The target is an OmpA-like domain-containing protein from Betaproteobacteria. The site is a largely nonpolar patch where helices, a strand and a connecting loop bring aromatic and small aliphatic side chains together.

Target sequence: MQLGPHPTRRLCLHTGAALGLLTLGACAGGPAGQPGGSAAPAAARTTGNPAANPGGAGNASAAKPPSLSVERDWLRAWFEGTPVVIEQRGDGPLSVQVPLAFSFEPRRATVKPALAAVLDKLAQSLRRTRAVLPLMSAPADPGGSPALAVQRATAVRAHLLSRGVPIAQLGPPAAAAGDSVQLRAELDPA

The starting design, a 63-residue minibinder: QPPASLNLNPEDWALIRMIKREAKAKGLSEEEMRELARGYFRKYFGSDDEYAAEKFYNVVLFA

A model of the two together, with the target as the first chain:
């Protein structure tokens, strides 16, 4: 009957403040009071920060260069304390791995909430940077059907599409060896 | 010494596991589990920091 009644109350005296700086000014992307009624090109230019603005399309003027190392750090911050692996070698591809146990129920290809949370953030990063995702792979169950692996990878791809990642940024789904969902992003030298 | 970022101590992990067990036992939806986890975060960390609350929920998801 003492079911977690009173864990230590932490006053957010200092640690929480550092996280506020990491919100990327996404809050500043709100209706800043100069949203042109018509889609003026200048608004797109000045509003690289609106969350709903698909600023990735035609980023023609003063856009900052995308950086996968910035995206790596942003993703790592969101999943700190989880078994999600987020790695990058130098300035190269960004790798994300999510363990199978948190990705799919046995014999199923429905994306579990934990994997969905990772894919949601990755989708934001892909839309922001216009990076391509040539590797989207998922494993089967141990001793399970290889077809399940492809179905799972297809579900991952479908989830990213549903979150607004353009199909042109996404490669084909693939089966993975091992026991994790594996995703790799690369900057397209466009 | 104060922990970095979310630095979770054993009592915090006990809370996280309890939240996960409650959600499973009650068959809570993802939205219901999210609201449960965020409610516990607000109560026990005394914080309305939306970023930290979402990070906490991510840890609950992977608990």
């Amino acid at each position: 009957m003492q079911l977690g009644p009173h864990p230590t109350r932490r006053l957010c005296l200092h640690t929480g403040a550092a996280l506020g700086l990491l919100t990327l000014g996404a809050c500043a992307g709100g209706p800043a009071g100069q949203p042109g009624g018509s889609a003026a090109p200048a608004a797109a230019r000045t509003t690289g920060n609106p969350a709903a603005n698909p600023g990735g399309a035609g980023n023609a003027s003063a856009a900052k260069p995308p950086s996968l190392s910035v995206e790596r750090d942003w993703l790592r911050a969101w999943f700190e304390g989880t078994p999600v692996v987020i790695e990058q070698r130098g300035d190269g591809p960004l790798s994300v791995q999510v363990p199978l146990a948190f990705s799919f129920e046995p014999r199923r290809a429905t994306v579990k909430p934990a994997l969905a949370a990772v894919l949601d953030k990755l989708a934001q990063s892909l839309r922001r940077t216009r990076a391509v995702l040539p590797l989207m792979s998922a494993p089967a169950d141990p001793g399970g059907s290889p077809a399940l692996a492809v179905q799972r990878a297809t579900a991952v791809r479908a989830h990213l599409l549903s979150r607004g990642v353009p199909i042109a940024q996404l490669g084909p789904p693939a089966a993975a060896a091992g026991d994790s969902v594996q995703l790799r992003a690369e900057l397209d030298p466009a | 010494q104060p922990p970095a970022s979310l630095n979770l101590n054993p009592e915090d992990w006990a809370l996280i596991r309890m939240i996960k067990r409650e959600a499973k036992a009650k068959g809570l939806s993802e939205e219901e589990m999210r609201e449960l986890a965020r409610g516990y975060f607000r109560k026990y960390f005394g914080s309305d920091d939306e970023y930290a609350a979402e990070k906490f929920y991510n840890v609950v998801l992977f608990a």

All structures here are computed, and every change in binding is a prediction rather than a measurement.

At the outset, the binder's third helix lies against the target's Ala77 to Val84 stretch and reaches its Phe102, Pro113 and Ala114. Other parts of the binder meet target Arg10. Each design mutates the incumbent, the best binder so far, and is compared with it.

## Design 1: P10A, G46K, Y51D

What happens when P10A in helix 1, G46K in a loop and Y51D in helix 3 arrive together?

Result: The design ranks better, and all three mutations pass into the new incumbent. Binder Asp51 lies against target Trp78, as the tyrosine did, while positions 10 and 46 have no lasting contact before or after. The binder shifts, and its Asn7 and Tyr44 lose backbone hydrogen bonds to target Arg10. Alanine may suit the helix better than proline, but the contacts do not explain the gain, and no single mutation can take the credit.

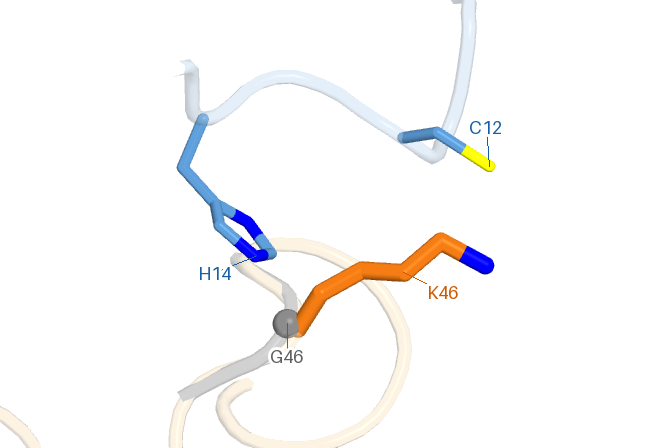
G46K near target Cys12 and His14, with the old binder laid onto the new pose; the old side chain is gray, the new one orange and target residues blue. These views use one predicted model apiece and draw its polar contacts as dashes; the discussion ignores those that don't recur across predictions.

## Design 2: F45Q, K46S, F62Q

How does the binder fare with F45Q in helix 2, K46S in the next loop and F62Q in helix 3?

Result: It ranks far worse, and the calculation cannot place it reliably. In the incumbent, Phe62 nestles among target Thr82, Pro83, Val84, Val98, Phe102, Ala114 and Val118, whereas binder Phe45 and Lys46 have no settled partner. A polar amide in that greasy pocket is the likeliest cause, though the mutations are not separated.

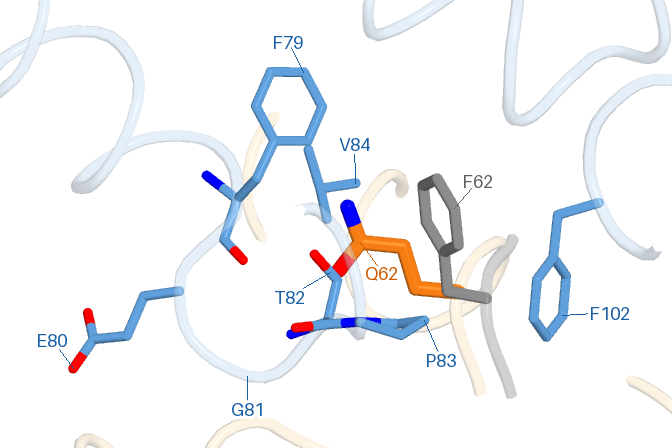
F62Q laid onto the earlier pose, with target residues including Phe79, Val84 and Phe102.

## Design 3: L6K

What does L6K, which adds a charge to the binder's opening loop, do?

Result: Predicted affinity decreases. Binder Leu6 only grazes target Glu80, and lysine forms no stable pairing with that acid. As the pose moves, binder Pro3 leaves target Ala77 and Trp78, and binder Ser5 loses its hydrogen bond to target Glu80. The leucine may help hold the loop where its neighbors can reach the target.

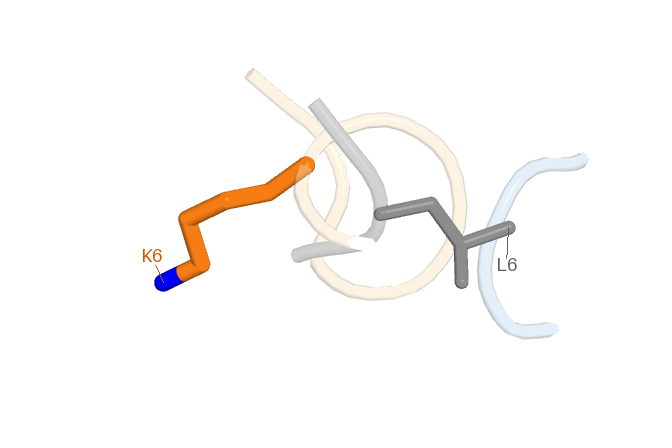
L6K, with no target residue near enough to draw.

## Design 4: K46L

Does it matter if K46L makes a loop residue nonpolar?

Result: The ranking is about the same, so the incumbent stays. Unlike lysine, binder Leu46 rests against target Arg9, and in the shifted pose binder Tyr44 meets target Arg9 and Arg10. Extra contacts, then, need not raise predicted affinity.

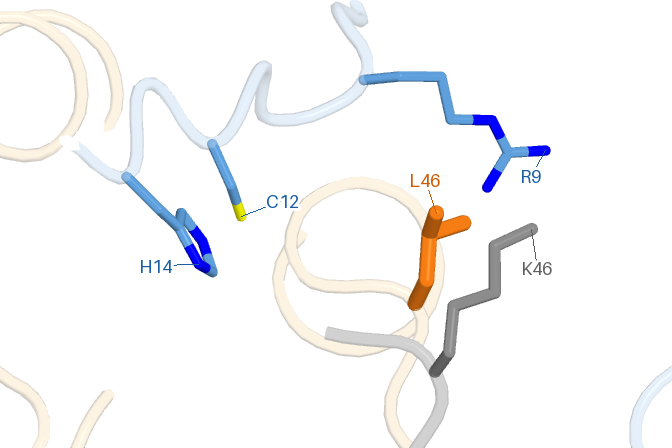
K46L with target Arg9, Cys12 and His14.

## Design 5: K46R

And what about K46R, which keeps the positive charge at that position?

Result: Predicted affinity is essentially unchanged, and lysine is retained. The pose moves, but neither side chain engages the target consistently, so arginine's additional hydrogen-bonding capacity apparently goes unused.

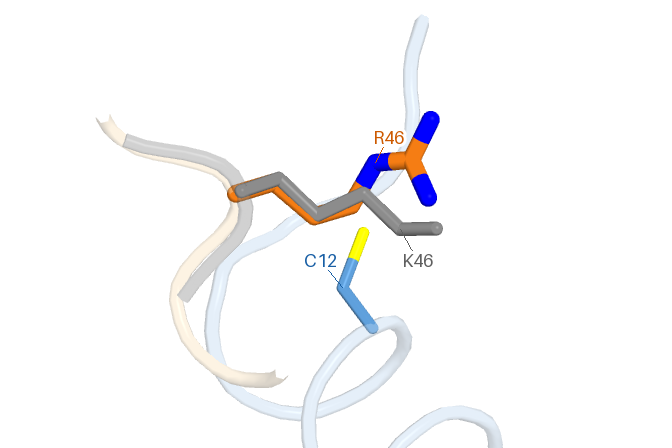
K46R near target Cys12, with the old binder laid onto the new pose.

## Design 6: Y44R

What follows when Y44R trades an aromatic ring for a charge in helix 2?

Result: The design performs on a par with the incumbent in silico and is not adopted. Binder Tyr44 has had no persistent target contact since design 1, and arginine finds none despite a shift in pose. There seems to be little here to lose.

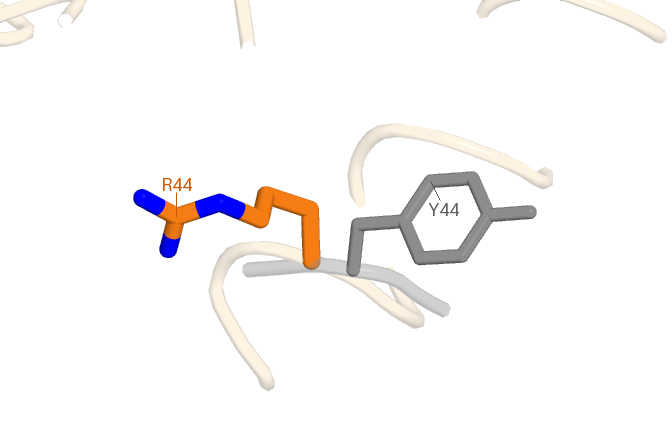
Y44R, with the old binder laid onto the new pose and no target residue in range.

## Design 7: Q1M, A14L, F62H

Where do Q1M at the N-terminus, A14L in helix 1 and F62H in helix 3 take the binder?

Result: It is predicted to bind far more weakly. The binder docks differently, with His62 out of the pocket that phenylalanine filled. Its position 14, formerly free, now presses leucine against target Phe79, Thr82 and Phe102, and its Met1 lacks glutamine's faint touch on target Trp74. Histidine is aromatic, but smaller and more polar than phenylalanine. It may fit the pocket poorly while the new leucine encourages another orientation, although their effects cannot be untangled.

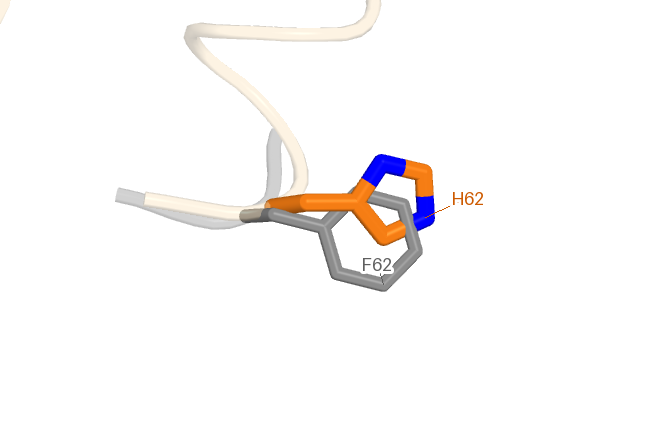
F62H, with the old binder laid onto the new pose and no target residue close enough to show.

## Design 8: W13Q

How does the calculation treat W13Q, a smaller, polar side chain in helix 1?

Result: The mutation is disfavored. Binder Trp13 merely brushes target Gly81, and glutamine keeps no regular contact. The pose shifts, and the salt bridge from binder Glu54 to target Lys121 is lost. Tryptophan's bulk may support the binder's fold or seating more than its light contact suggests.

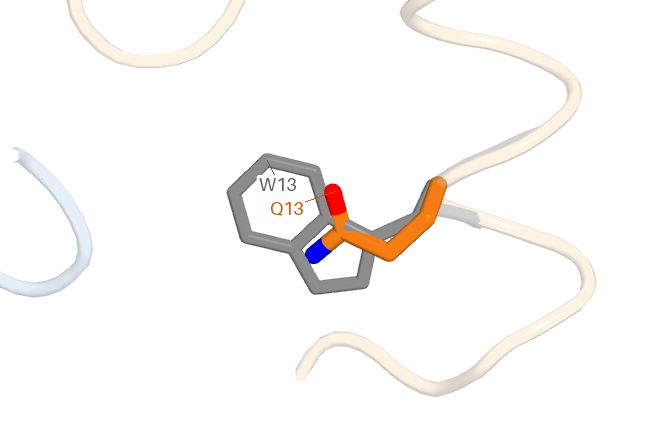
W13Q, with the old binder laid onto the new pose and no target residue nearby.

## Design 9: Y44R, F45L, F62N

What comes of combining Y44R and F45L in helix 2 with F62N in helix 3?

Result: The design underperforms by a wide margin in silico, with no dependable pose. Of the residues replaced, only binder Phe62 holds the target steadily, and Y44R alone makes little difference. Suspicion falls on asparagine, which is short and polar for a hydrophobic pocket, though F45L could also disturb the fold.

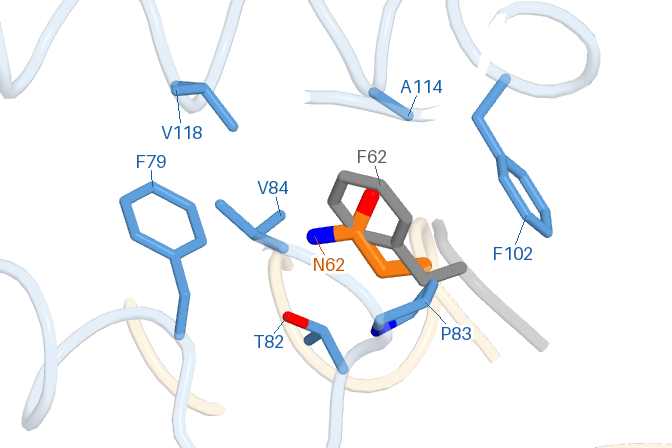
F62N laid onto the earlier pose, with target residues including Val84, Phe102 and Val118.

## Design 10: A14R

What is the effect of A14R, which puts a long, charged side chain on helix 1?

Result: The calculation has no clear preference, and alanine stays. The pose adjusts, but neither residue makes sustained contact with the target. In this orientation, the position probably has room for arginine but no partner for it.

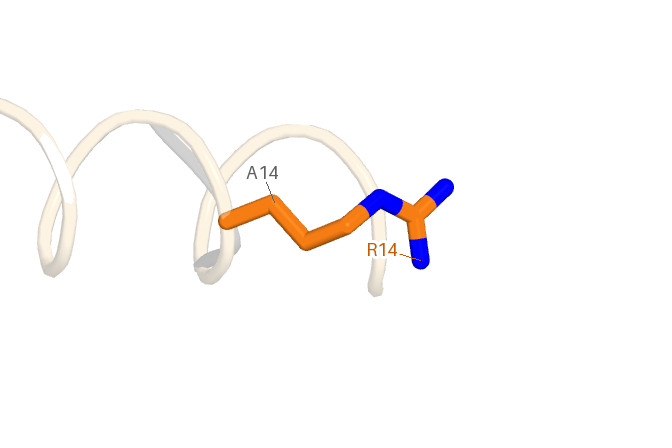
A14R, with the old binder laid onto the new pose and no target residue within reach.

## Design 11: E30A

What if E30A trims an acid in helix 2 to a methyl group?

Result: Predicted affinity increases, and this design becomes the incumbent. Binder Ala30 sits against target Pro113, as glutamate did. Proline's nonpolar ring offers nothing to a carboxylate, so alanine plausibly keeps the contact without the cost of partly burying a charge. The pose also shifts, bringing binder Tyr44 and Phe45 against target Arg9. Binder Glu54 loses its salt bridge to target Lys121, which therefore appears dispensable.

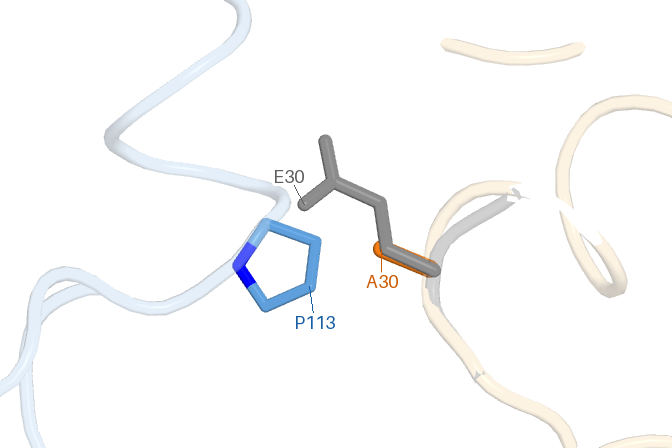
E30A beside target Pro113, with the old binder laid onto the new pose.

## Design 12: D12E

How does the binder respond to D12E, which lengthens an acid in helix 1 by one carbon?

Result: The design ranks far worse. Binder Asp12 lies against target Arg9 and forms a salt bridge with it, but glutamate maintains neither interaction. In the altered pose, binder Tyr44 and Phe45 also leave that arginine, and binder Lys55 loses its packing against target Glu80. Since the charge is the same, reach and geometry are the likely issue.

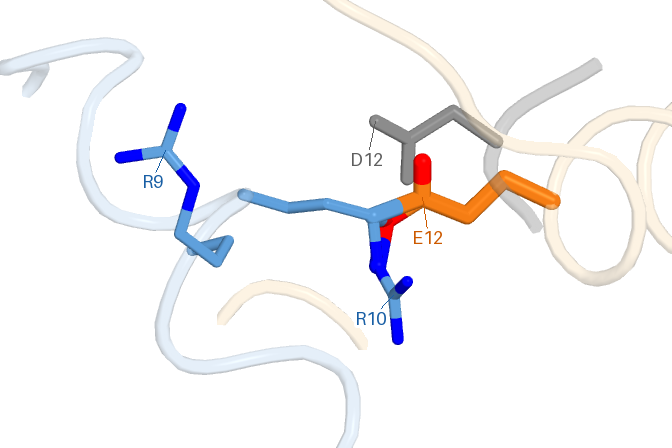
D12E with target Arg9 and Arg10.

## Design 13: Q1Y, L15E, K46L

What do Q1Y at the N-terminus, L15E in helix 1 and the loop mutation K46L add up to?

Result: The combination underperforms in silico. Binder Tyr1 skims target Trp74, as glutamine did, and binder Glu15 lightly touches target Arg10 and Leu13, where leucine had no regular partner. As the pose shifts, binder residue 46 moves from target Arg10 to Cys12, and binder Trp13 settles on target Gly81. These contacts do not explain the decline. K46L is neutral in an earlier incumbent, which points tentatively to the other two mutations.

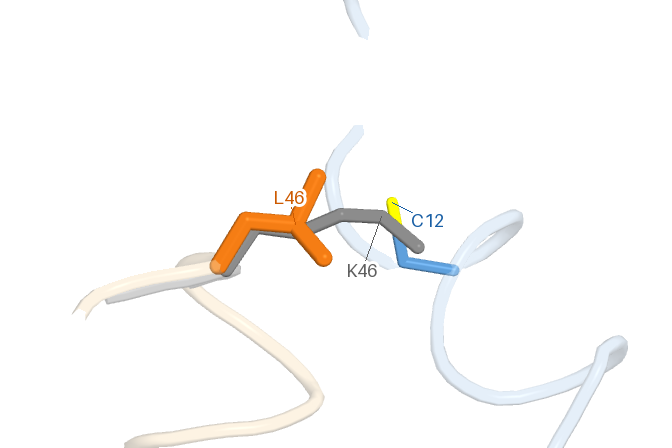
K46L beside target Cys12, with the old binder laid onto the new pose.

## Design 14: V59L

What happens when V59L lengthens a nonpolar side chain in helix 3?

Result: The design is predicted to bind more tightly and takes over as the incumbent. Binder Val59 only just reaches target Glu80 and Thr82, whereas leucine lies against target Gly81. Binder Trp13 joins it there, while binder Lys55 gives up packing against target Glu80. Glycine leaves its backbone accessible, and leucine's longer reach may cover it better. Leucine also generally suits a helix better than valine does.

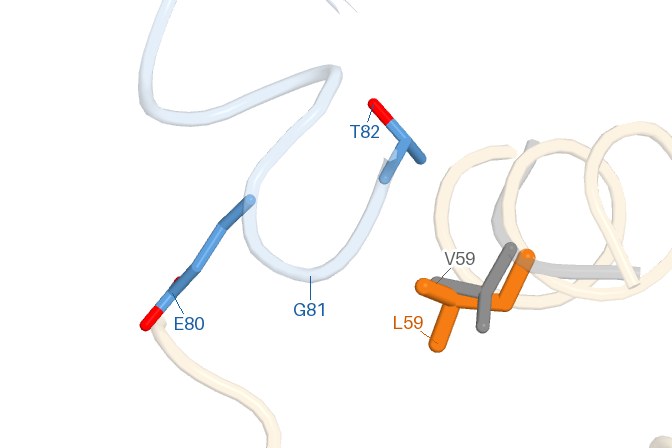
V59L with target Glu80, Gly81 and Thr82.

## Design 15: N58S, L61P, F62L

How do N58S, L61P and F62L, all in helix 3, change the picture?

Result: They are strongly disfavored by the calculation, which yields no trustworthy pose. In the incumbent, Asn58 hydrogen-bonds to the backbone of target Trp78 and touches target Phe79, Leu61 covers target Pro113 and Ala114, and Phe62 fills the pocket. Serine has less reach, proline tends to break helices, and leucine is smaller than phenylalanine. Any of these could contribute.

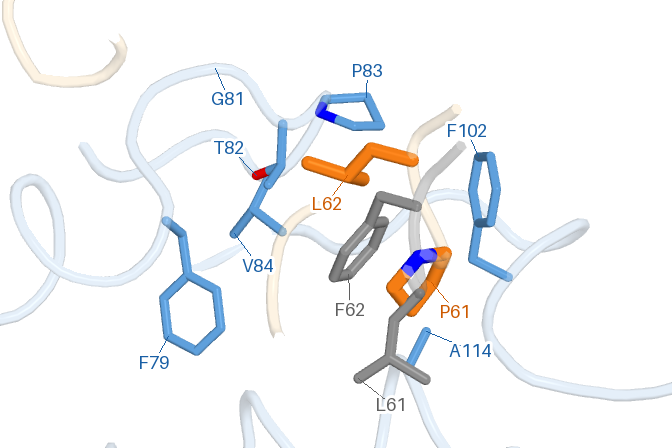
F62L and L61P laid onto the earlier pose, with target residues including Phe79, Phe102 and Ala114.

## Design 16: P3D, E54L, A63R

What about P3D in the opening loop, E54L in helix 3 and A63R at the C-terminus?

Result: Predicted affinity decreases sharply. Binder Asp3 loses proline's contacts with target Ala77 and Trp78. With the shift in pose, binder Pro2, Ser5 and Trp13 also let go of target Trp74, Glu80 and Gly81, respectively. Binder residue 54 still meets target Trp78, and binder residue 63 still grazes target Phe102. This pattern suggests that P3D unseats the opening loop, although it is not tested alone.

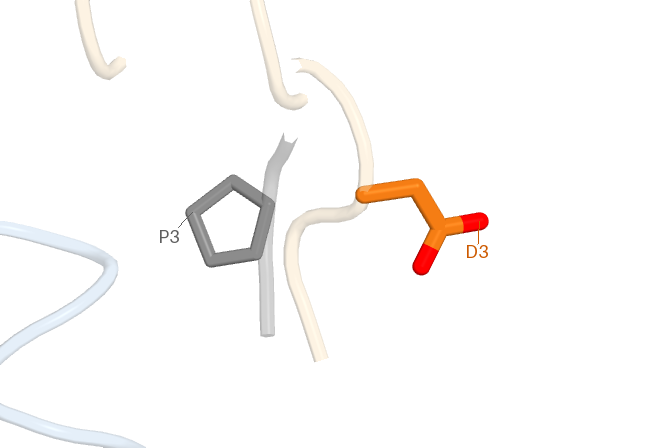
P3D, with the old binder laid onto the new pose and no target residue near enough to appear.

## What the predictions favor

The overall best is design 14, which carries P10A, E30A, G46K, Y51D and V59L. It ranks far better than the starting design, and its interface is predicted with confidence.

Its sequence: QPPASLNLNAEDWALIRMIKREAKAKGLSAEEMRELARGYFRKYFKSDDEDAAEKFYNLVLFA

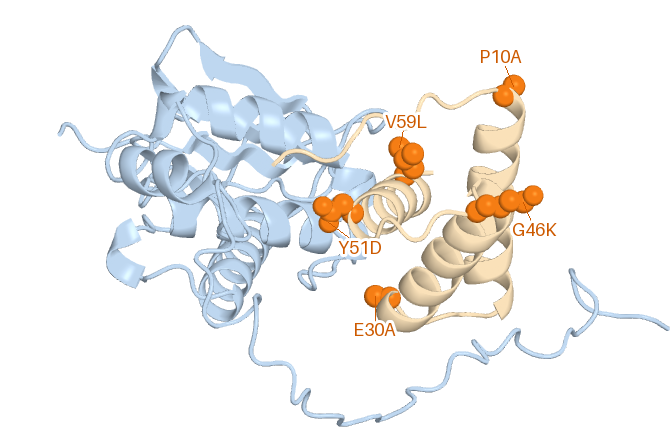
The whole final complex, with the target pale blue, the binder pale orange and side chains that differ from the start as orange spheres.

The predictions favor an interface built on binder helix 3, with Phe62 in the hydrophobic pocket around target Val84, Val98, Phe102 and Val118. Every design that replaces it ranks far worse, though always with other mutations present. Around it, binder Leu59 and Trp13 cover target Gly81, while binder Leu61 and a small, uncharged Ala30 meet target Pro113. Binder Asp51 and Glu54 lie against target Trp78, and binder Pro2 and Pro3 extend the packing along the target helix bearing Trp74 and Trp78.

The modelled polar contacts call for side chains of suitable reach. Binder Lys55 and Asn58 hydrogen-bond to the target backbone, and binder Lys55 and Ser5 engage target Glu80. Aspartate is strongly preferred to glutamate at binder position 12, although its salt bridge is not among the best design's steady contacts.

The single mutations tried at binder positions 14, 44 and 46 make little difference. What the predictions argue against is a smaller or polar residue at 62, lysine at 6, glutamine at 13, and changes likely to break helix 3 or lift the opening loop off the target.